Client: The target is a tRNA_anti-like protein from Bacteroidota: MKYILSLVLLCSFSFSRAQQSVKLEDIASHVGDSVTVTGKVYGMKYFESAKAAPTLINIGAAYPNQLLTVVIYGEDRKRLELDPEKTFADADLSVTGKVELFKGKPQIVVTNKSQLSVLPAKKD

The starting nanobody, numbered sequentially: QVQLQESGGGLVQPGGSLRLSCTASESLDNFNTMGWYRQISGKERELVARILISRGSTDYSDSVKGRFTITRDNTKNTVYLQMNSLKRGDTAVYYCNAESIDGWSERDIWGQGTQVTVSS

The two are predicted to dock like this:
Amino acid sequence: MKYILSLVLLCSFSFSRAQQSVKLEDIASHVGDSVTVTGKVYGMKYFESAKAAPTLINIGAAYPNQLLTVVIYGEDRKRLELDPEKTFADADLSVTGKVELFKGKPQIVVTNKSQLSVLPAKKD
Amino acid sequence: QVQLQESGGGLVQPGGSLRLSCTASESLDNFNTMGWYRQISGKERELVARILISRGSTDYSDSVKGRFTITRDNTKNTVYLQMNSLKRGDTAVYYCNAESIDGWSERDIWGQGTQVTVSS
């Protein structure tokens, strides 16, 4: 009875941490976690001719100083019918997903529209 | 720099099997894709099989679907091409490829190629 309760509490703690909103400047300390993070888009490039055809979206600063890279592979870009260059220009991007390292740099791979939320550009 | 070392090519009769190996000099997790391409004499290099490393999804040319299987072993930094039910039309030089896109830099790495000959 006591051990069953302790196990349930550990599982609950893990789920809570997996959905944590984090500050962009802290993203590197969350490698392996599933987080939600918001940041300004500083640049993006679609490597359409590459075999993976990734779209890379740099958050927090321009390449090579970005704090986070959002990665959308060509198969997902096509399946989801995304137009990142139109949709994400001059916007803040909210991203939910697992923080990974690719060659030592933080990234989040997006495979579903539910992982992305865009705040529209401010009208003046 | 990154190197890809292929092995397993050779002479085989129609209907036979071969397994090609490609070992990278660094972790497979440093690549976006790895795959096998072939060059049939007198033709351009063409896709055979490709795997998207982060997703595990695979892509095959129509000419090899159901006969060839790409797999990987991350502990050995190696991808494999299992080639079954080989036909004379599969005779080609087979090349391993790895692609890594790192920020705005694109690296496209090729092995030296291994000859597969299907002949009776």

Consultant: All structures and binding outcomes here are computer predictions, not measurements.

Client: The nanobody's I101, in CDR3, packs against target F47 and P54. Is I101F a good or bad idea?

Consultant: Bad idea; predicted binding drops sharply. No reliable binding pose emerges, perhaps because the ring is too bulky here.

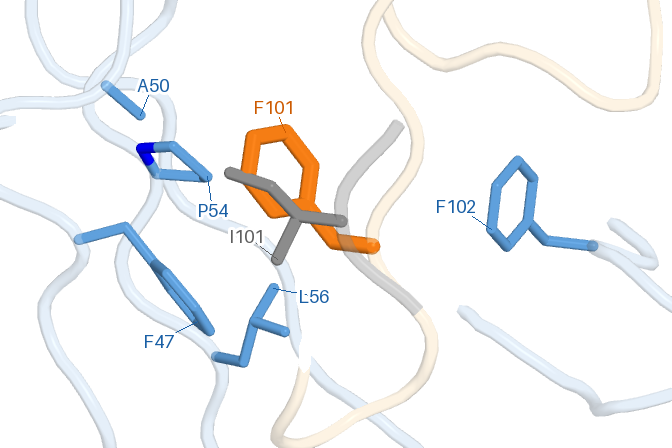
I101F near target F47 and P54, with the old side chain gray, the new one orange and target residues blue. The close-ups each come from a single predicted structure, whose polar contacts are dashed; the text follows the consensus of the predictions, so the two can differ.

Client: How would I101V, at the same spot, change the interaction?

Consultant: It likely wouldn't, by prediction. Valine keeps both contacts, so a compact hydrophobic side chain seems sufficient. I101 stays.

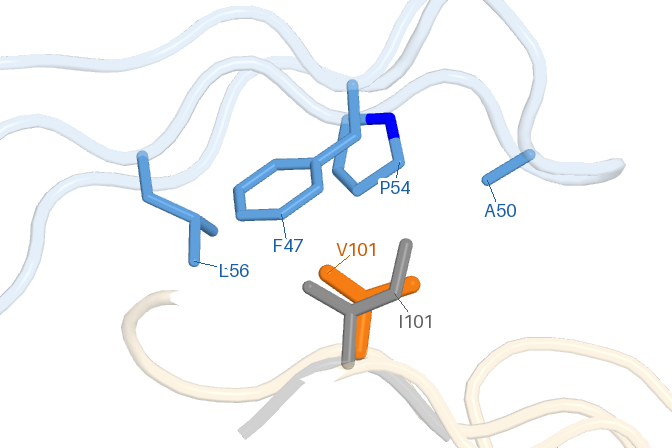
I101V near target F47 and P54.

Client: F31, in CDR1, only grazes target F102. Does F31G strengthen or weaken the complex?

Consultant: It greatly weakens the modelled complex, leaving no credible pose. So slight a contact doesn't explain that; the ring may support the loop's shape.

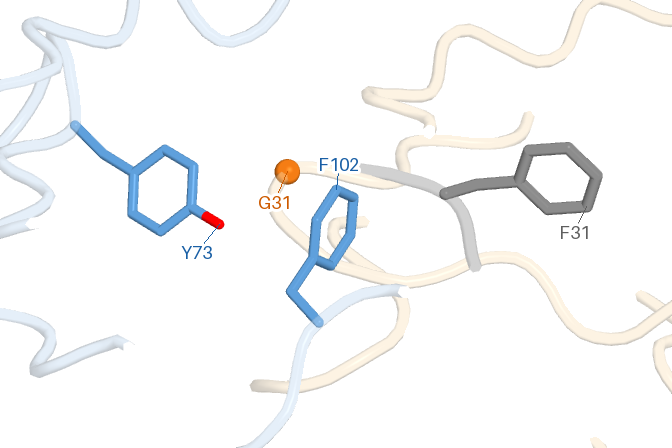
F31G, overlaid on the earlier pose, near target Y73 and F102.

Client: In CDR2, R50 rests against target K51, while R55 touches target T111 and forms salt bridges with E75 and D76, close to the positive R79. Is R50K with R55Y a good idea?

Consultant: Good idea; predicted affinity rises, making this the best design so far. K50 hydrogen-bonds to the backbone of target K51. Y55 hydrogen-bonds to target E75 and D76 and packs against Y73, E75, V109 and T111. This mutant alone can't divide the credit.

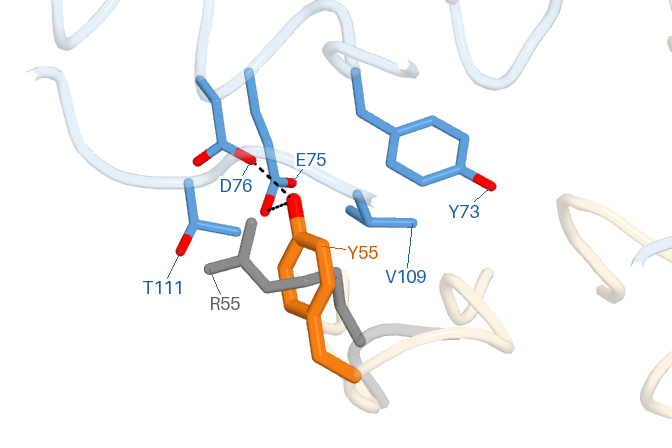
R55Y near target Y73, E75, D76, V109 and T111.

Client: L52, in CDR2, touches target A52, Y73 and E75. D102, in CDR3, touches target F102 and forms a salt bridge with K103. How would L52Q with D102T change things?

Consultant: They would weaken predicted binding severely, with no dependable pose. Losing hydrophobic packing, the charge pair or both could be responsible.

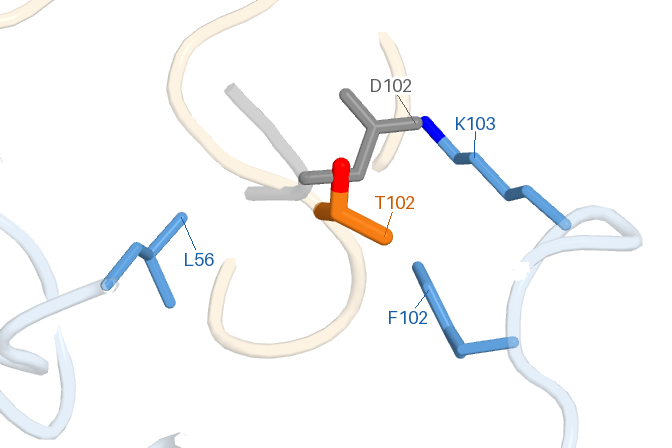
D102T near target F102 and K103.

Client: Y55 now hydrogen-bonds to the target's acidic pair and packs beside it. Does reverting with Y55R strengthen or weaken the complex?

Consultant: Weakens it in the model. Arginine forms a salt bridge with target D76 and touches Y73 and T111, but loses E75 and V109. With K50 unchanged, tyrosine's packing and hydrogen bonds apparently outweigh charge pairing.

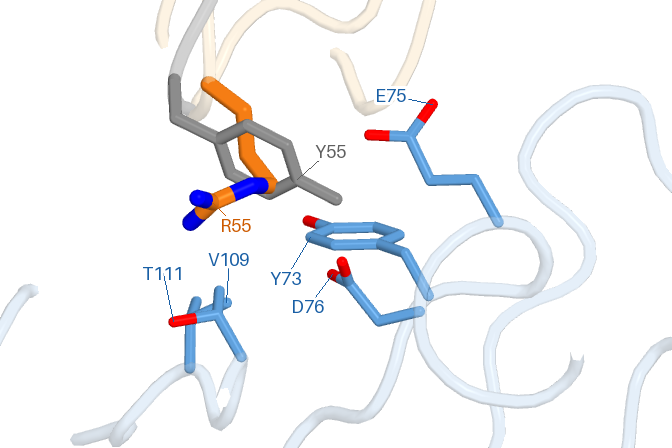
Y55R near target Y73, E75 and D76.

Client: S57, in CDR2, hydrogen-bonds to target E75. Is S57H a good or bad idea?

Consultant: Bad idea; computed binding drops. Histidine merely touches target E75, which also loses its hydrogen bond from Y55, and the nanobody's E99 loses its salt bridge to target K51. A small hydroxyl probably fits better.

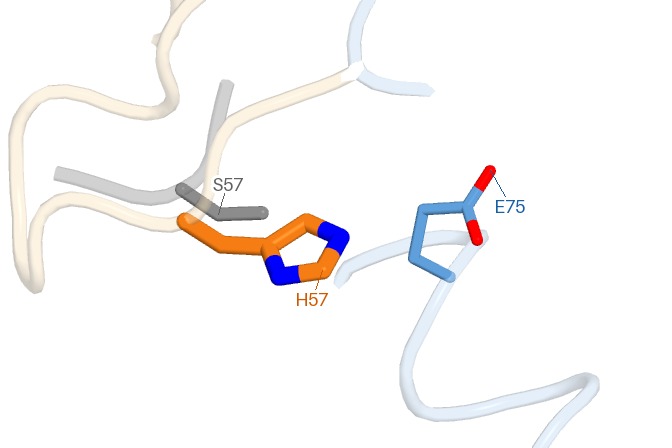
S57H beside target E75.

Client: E106, in CDR3, lies against target F47. How would E106I change the interaction?

Consultant: It would strengthen it, by prediction, so this becomes the best design so far. Isoleucine packs against target F47 and A50, and the nanobody's W104 gains F47 contact and a backbone hydrogen bond to target K45. This nonpolar patch probably prefers hydrocarbon to a charge.

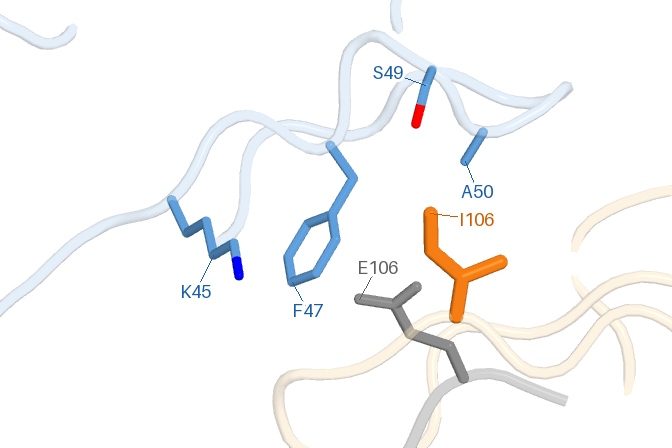
E106I near target F47 and A50.

Client: Besides that hydrogen bond, W104 packs against target M44, K45, F47, L56, N58 and Y63. Does W104Q strengthen or weaken the complex?

Consultant: Neither, in the model. Glutamine retains only the backbone bond and the Y63 contact. New hydrogen bonds from the nanobody's E99 and D102 may compensate, or the ring matters less than it appears to. W104 stays.

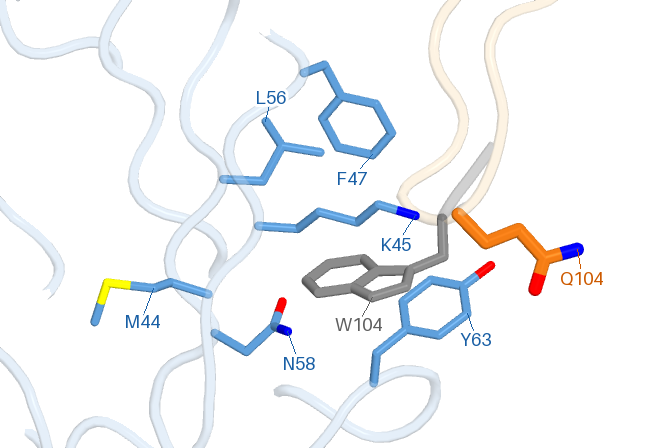
W104Q near target K45, F47 and Y63.

Client: Is W104R, replacing the same ring, a good or bad idea?

Consultant: Bad idea; predicted binding falls steeply, with no convincing pose. Since neutral glutamine is tolerated, positive charge near target K45 is a plausible cause.

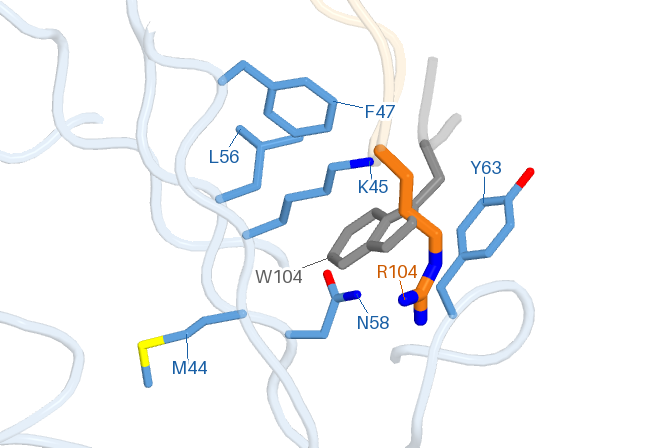
W104R, overlaid on the earlier pose, near target K45, F47 and Y63.

Client: N32, in CDR1, hydrogen-bonds to target Y73 and touches Y73 and F102. How would N32W change the interaction?

Consultant: It would strengthen modelled binding, and becomes the best design so far. Tryptophan gives up the hydrogen bond but spans target F47, A50, A52, P54, Y73 and F102, likely covering hydrophobic surface that asparagine can't reach. The nanobody's I101 also gains a backbone hydrogen bond to target K103.

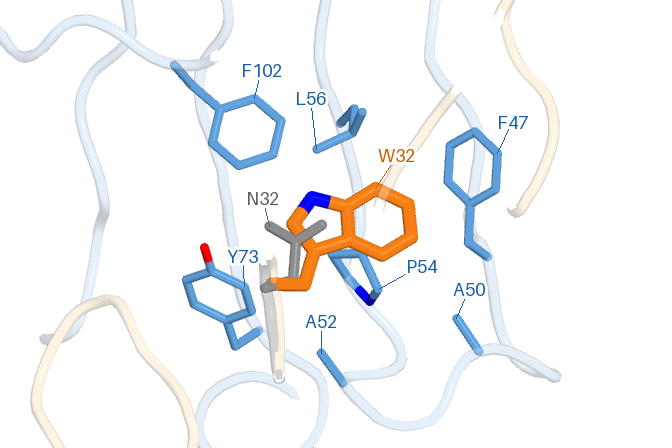
N32W among target F47, A50, A52, P54, Y73 and F102.

Client: K50 hydrogen-bonds to the backbone of target K51. Does K50L strengthen or weaken the complex?

Consultant: Weakens it greatly, by prediction. Leucine touches target K51 but can't make that bond, and W32 loses target A52. Arginine also lacks the bond in the starting design, so the broader need may be a long, positive side chain.

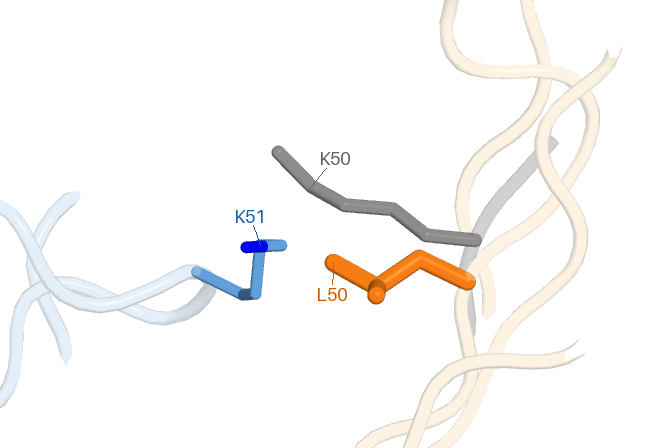
K50L beside target K51.

Client: N30, in CDR1, touches target K103, and S54, in CDR2, touches target Y73. Is N30D with S54G a good or bad idea?

Consultant: Bad idea; expected binding drops sharply. D30 touches target K103 without a salt bridge, and G54 makes no stable contact. W32 loses target Y73, and Y55 its hydrogen bond to target E75. Glycine may loosen CDR2, but neither mutation can be singled out.

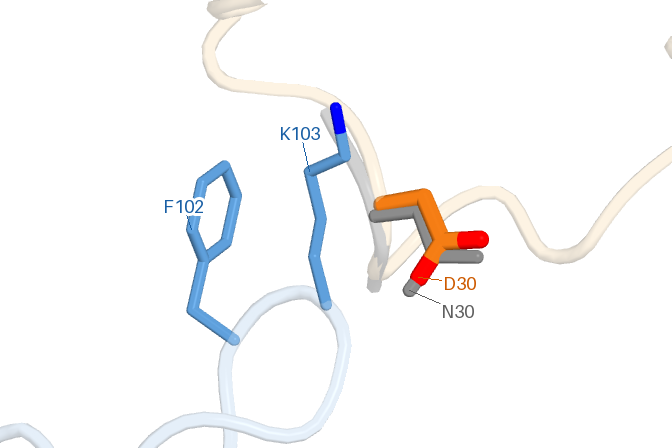
N30D near target F102 and K103.

Client: D29, in CDR1, just brushes target F102. How would D29E change the interaction?

Consultant: It likely wouldn't, in the model. Glutamate keeps the charge and remains just as peripheral. D29 stays.

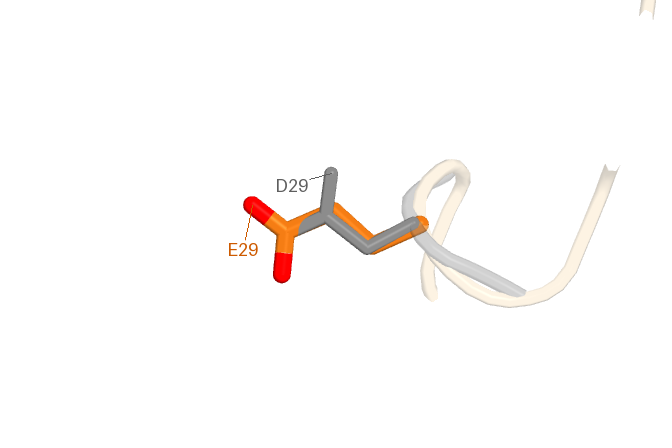
D29E, with no target residue close enough to draw.

Client: L52 now packs against target Y73, and W104 against target K45, F47, L56 and Y63. Does L52I with W104K strengthen or weaken the complex?

Consultant: Weakens it severely, by prediction, leaving no trustworthy pose. Lysine echoes the positive charge of W104R, though isoleucine may contribute too.

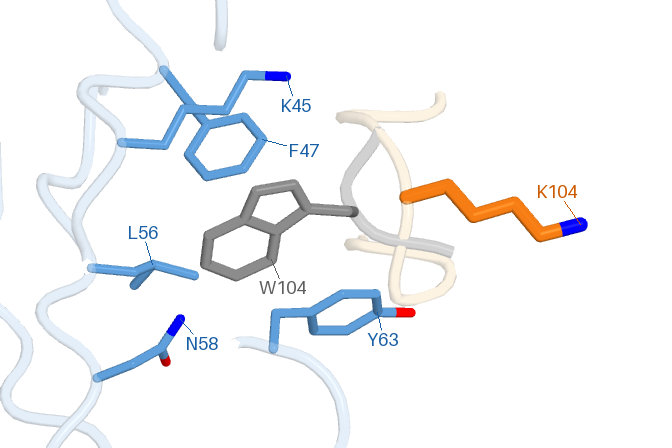
W104K, overlaid on the earlier pose, near target K45, F47 and Y63.

Client: S100, in CDR3, makes only glancing contact with target F102 and K103. Is S100V a good or bad idea?

Consultant: Bad idea; computed binding plunges, and no reliable pose remains. The contacts don't explain it; a branched side chain may distort the loop.

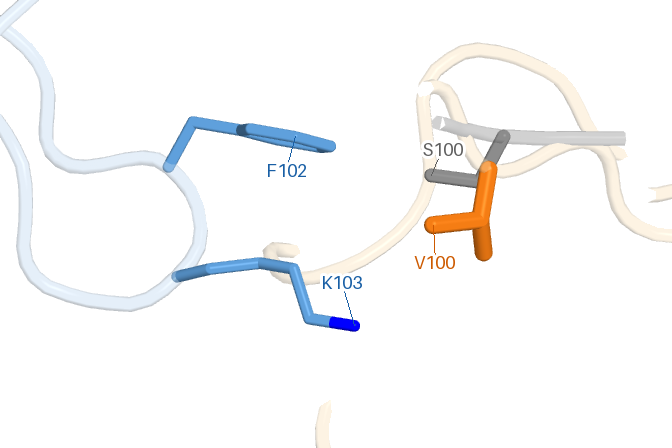
S100V near target F102 and K103.

Client: How would L52V alone change the interaction, given leucine's contact with target Y73?

Consultant: It would weaken predicted binding. Valine still reaches Y73, but the nanobody's W32 loses target A52 and its T33 loses target K51. Leucine's shape may help seat CDR1.

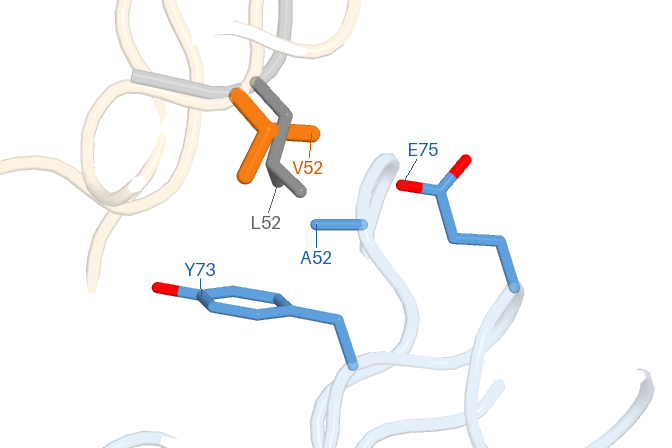
L52V near target A52, Y73 and E75.

Client: I106 packs against target F47, S49 and A50. Does I106W strengthen or weaken the complex?

Consultant: Weakens it greatly in the model. Tryptophan touches the same residues, but K50 and Y55 lose their hydrogen bonds to target K51 and E75. Its bulk probably shifts the whole nanobody.

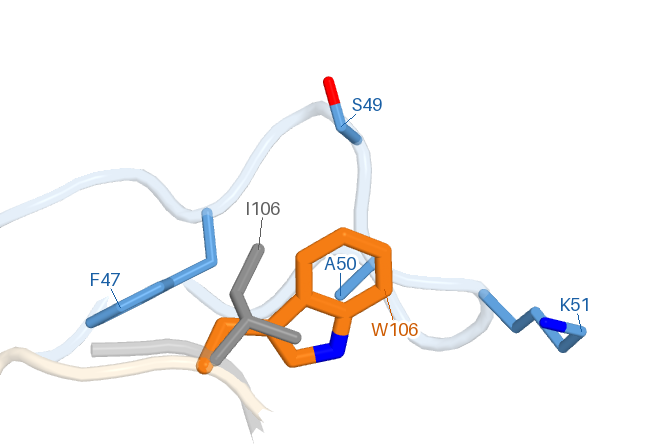
I106W near target F47, S49 and A50.

Client: Which design is best overall?

Consultant: The one with N32W, R50K, R55Y and E106I, confidently modelled and predicted to bind far better than the start: QVQLQESGGGLVQPGGSLRLSCTASESLDNFWTMGWYRQISGKERELVAKILISYGSTDYSDSVKGRFTITRDNTKNTVYLQMNSLKRGDTAVYYCNAESIDGWSIRDIWGQGTQVTVSS

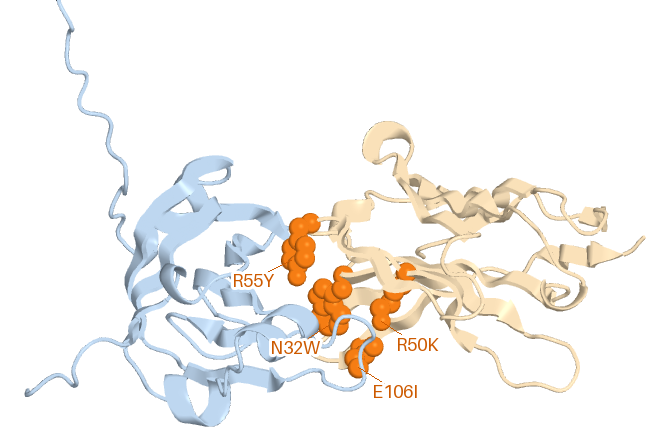
The final complex, with the target pale blue, the nanobody pale orange and the mutated side chains as orange spheres.

Client: What does this target want from a binder?

Consultant: The predictions favor hydrophobic cover around target F47, sized to each position: a large aromatic at nanobody position 32, and compact aliphatic side chains at 101 and 106. Near target Y73, E75 and D76, they favor leucine at 52, tyrosine at 55 and serine at 57.

Target K51 is held by the nanobody's K50 through a backbone hydrogen bond, and by E99 and D108 through salt bridges, though those two acids are never varied. Position 104 accepts tryptophan or glutamine.

The predictions argue against positive charge at 104, large rings at 101 or 106, leucine at 50, and replacing F31 with glycine or S100 with valine, however little those two touch the target.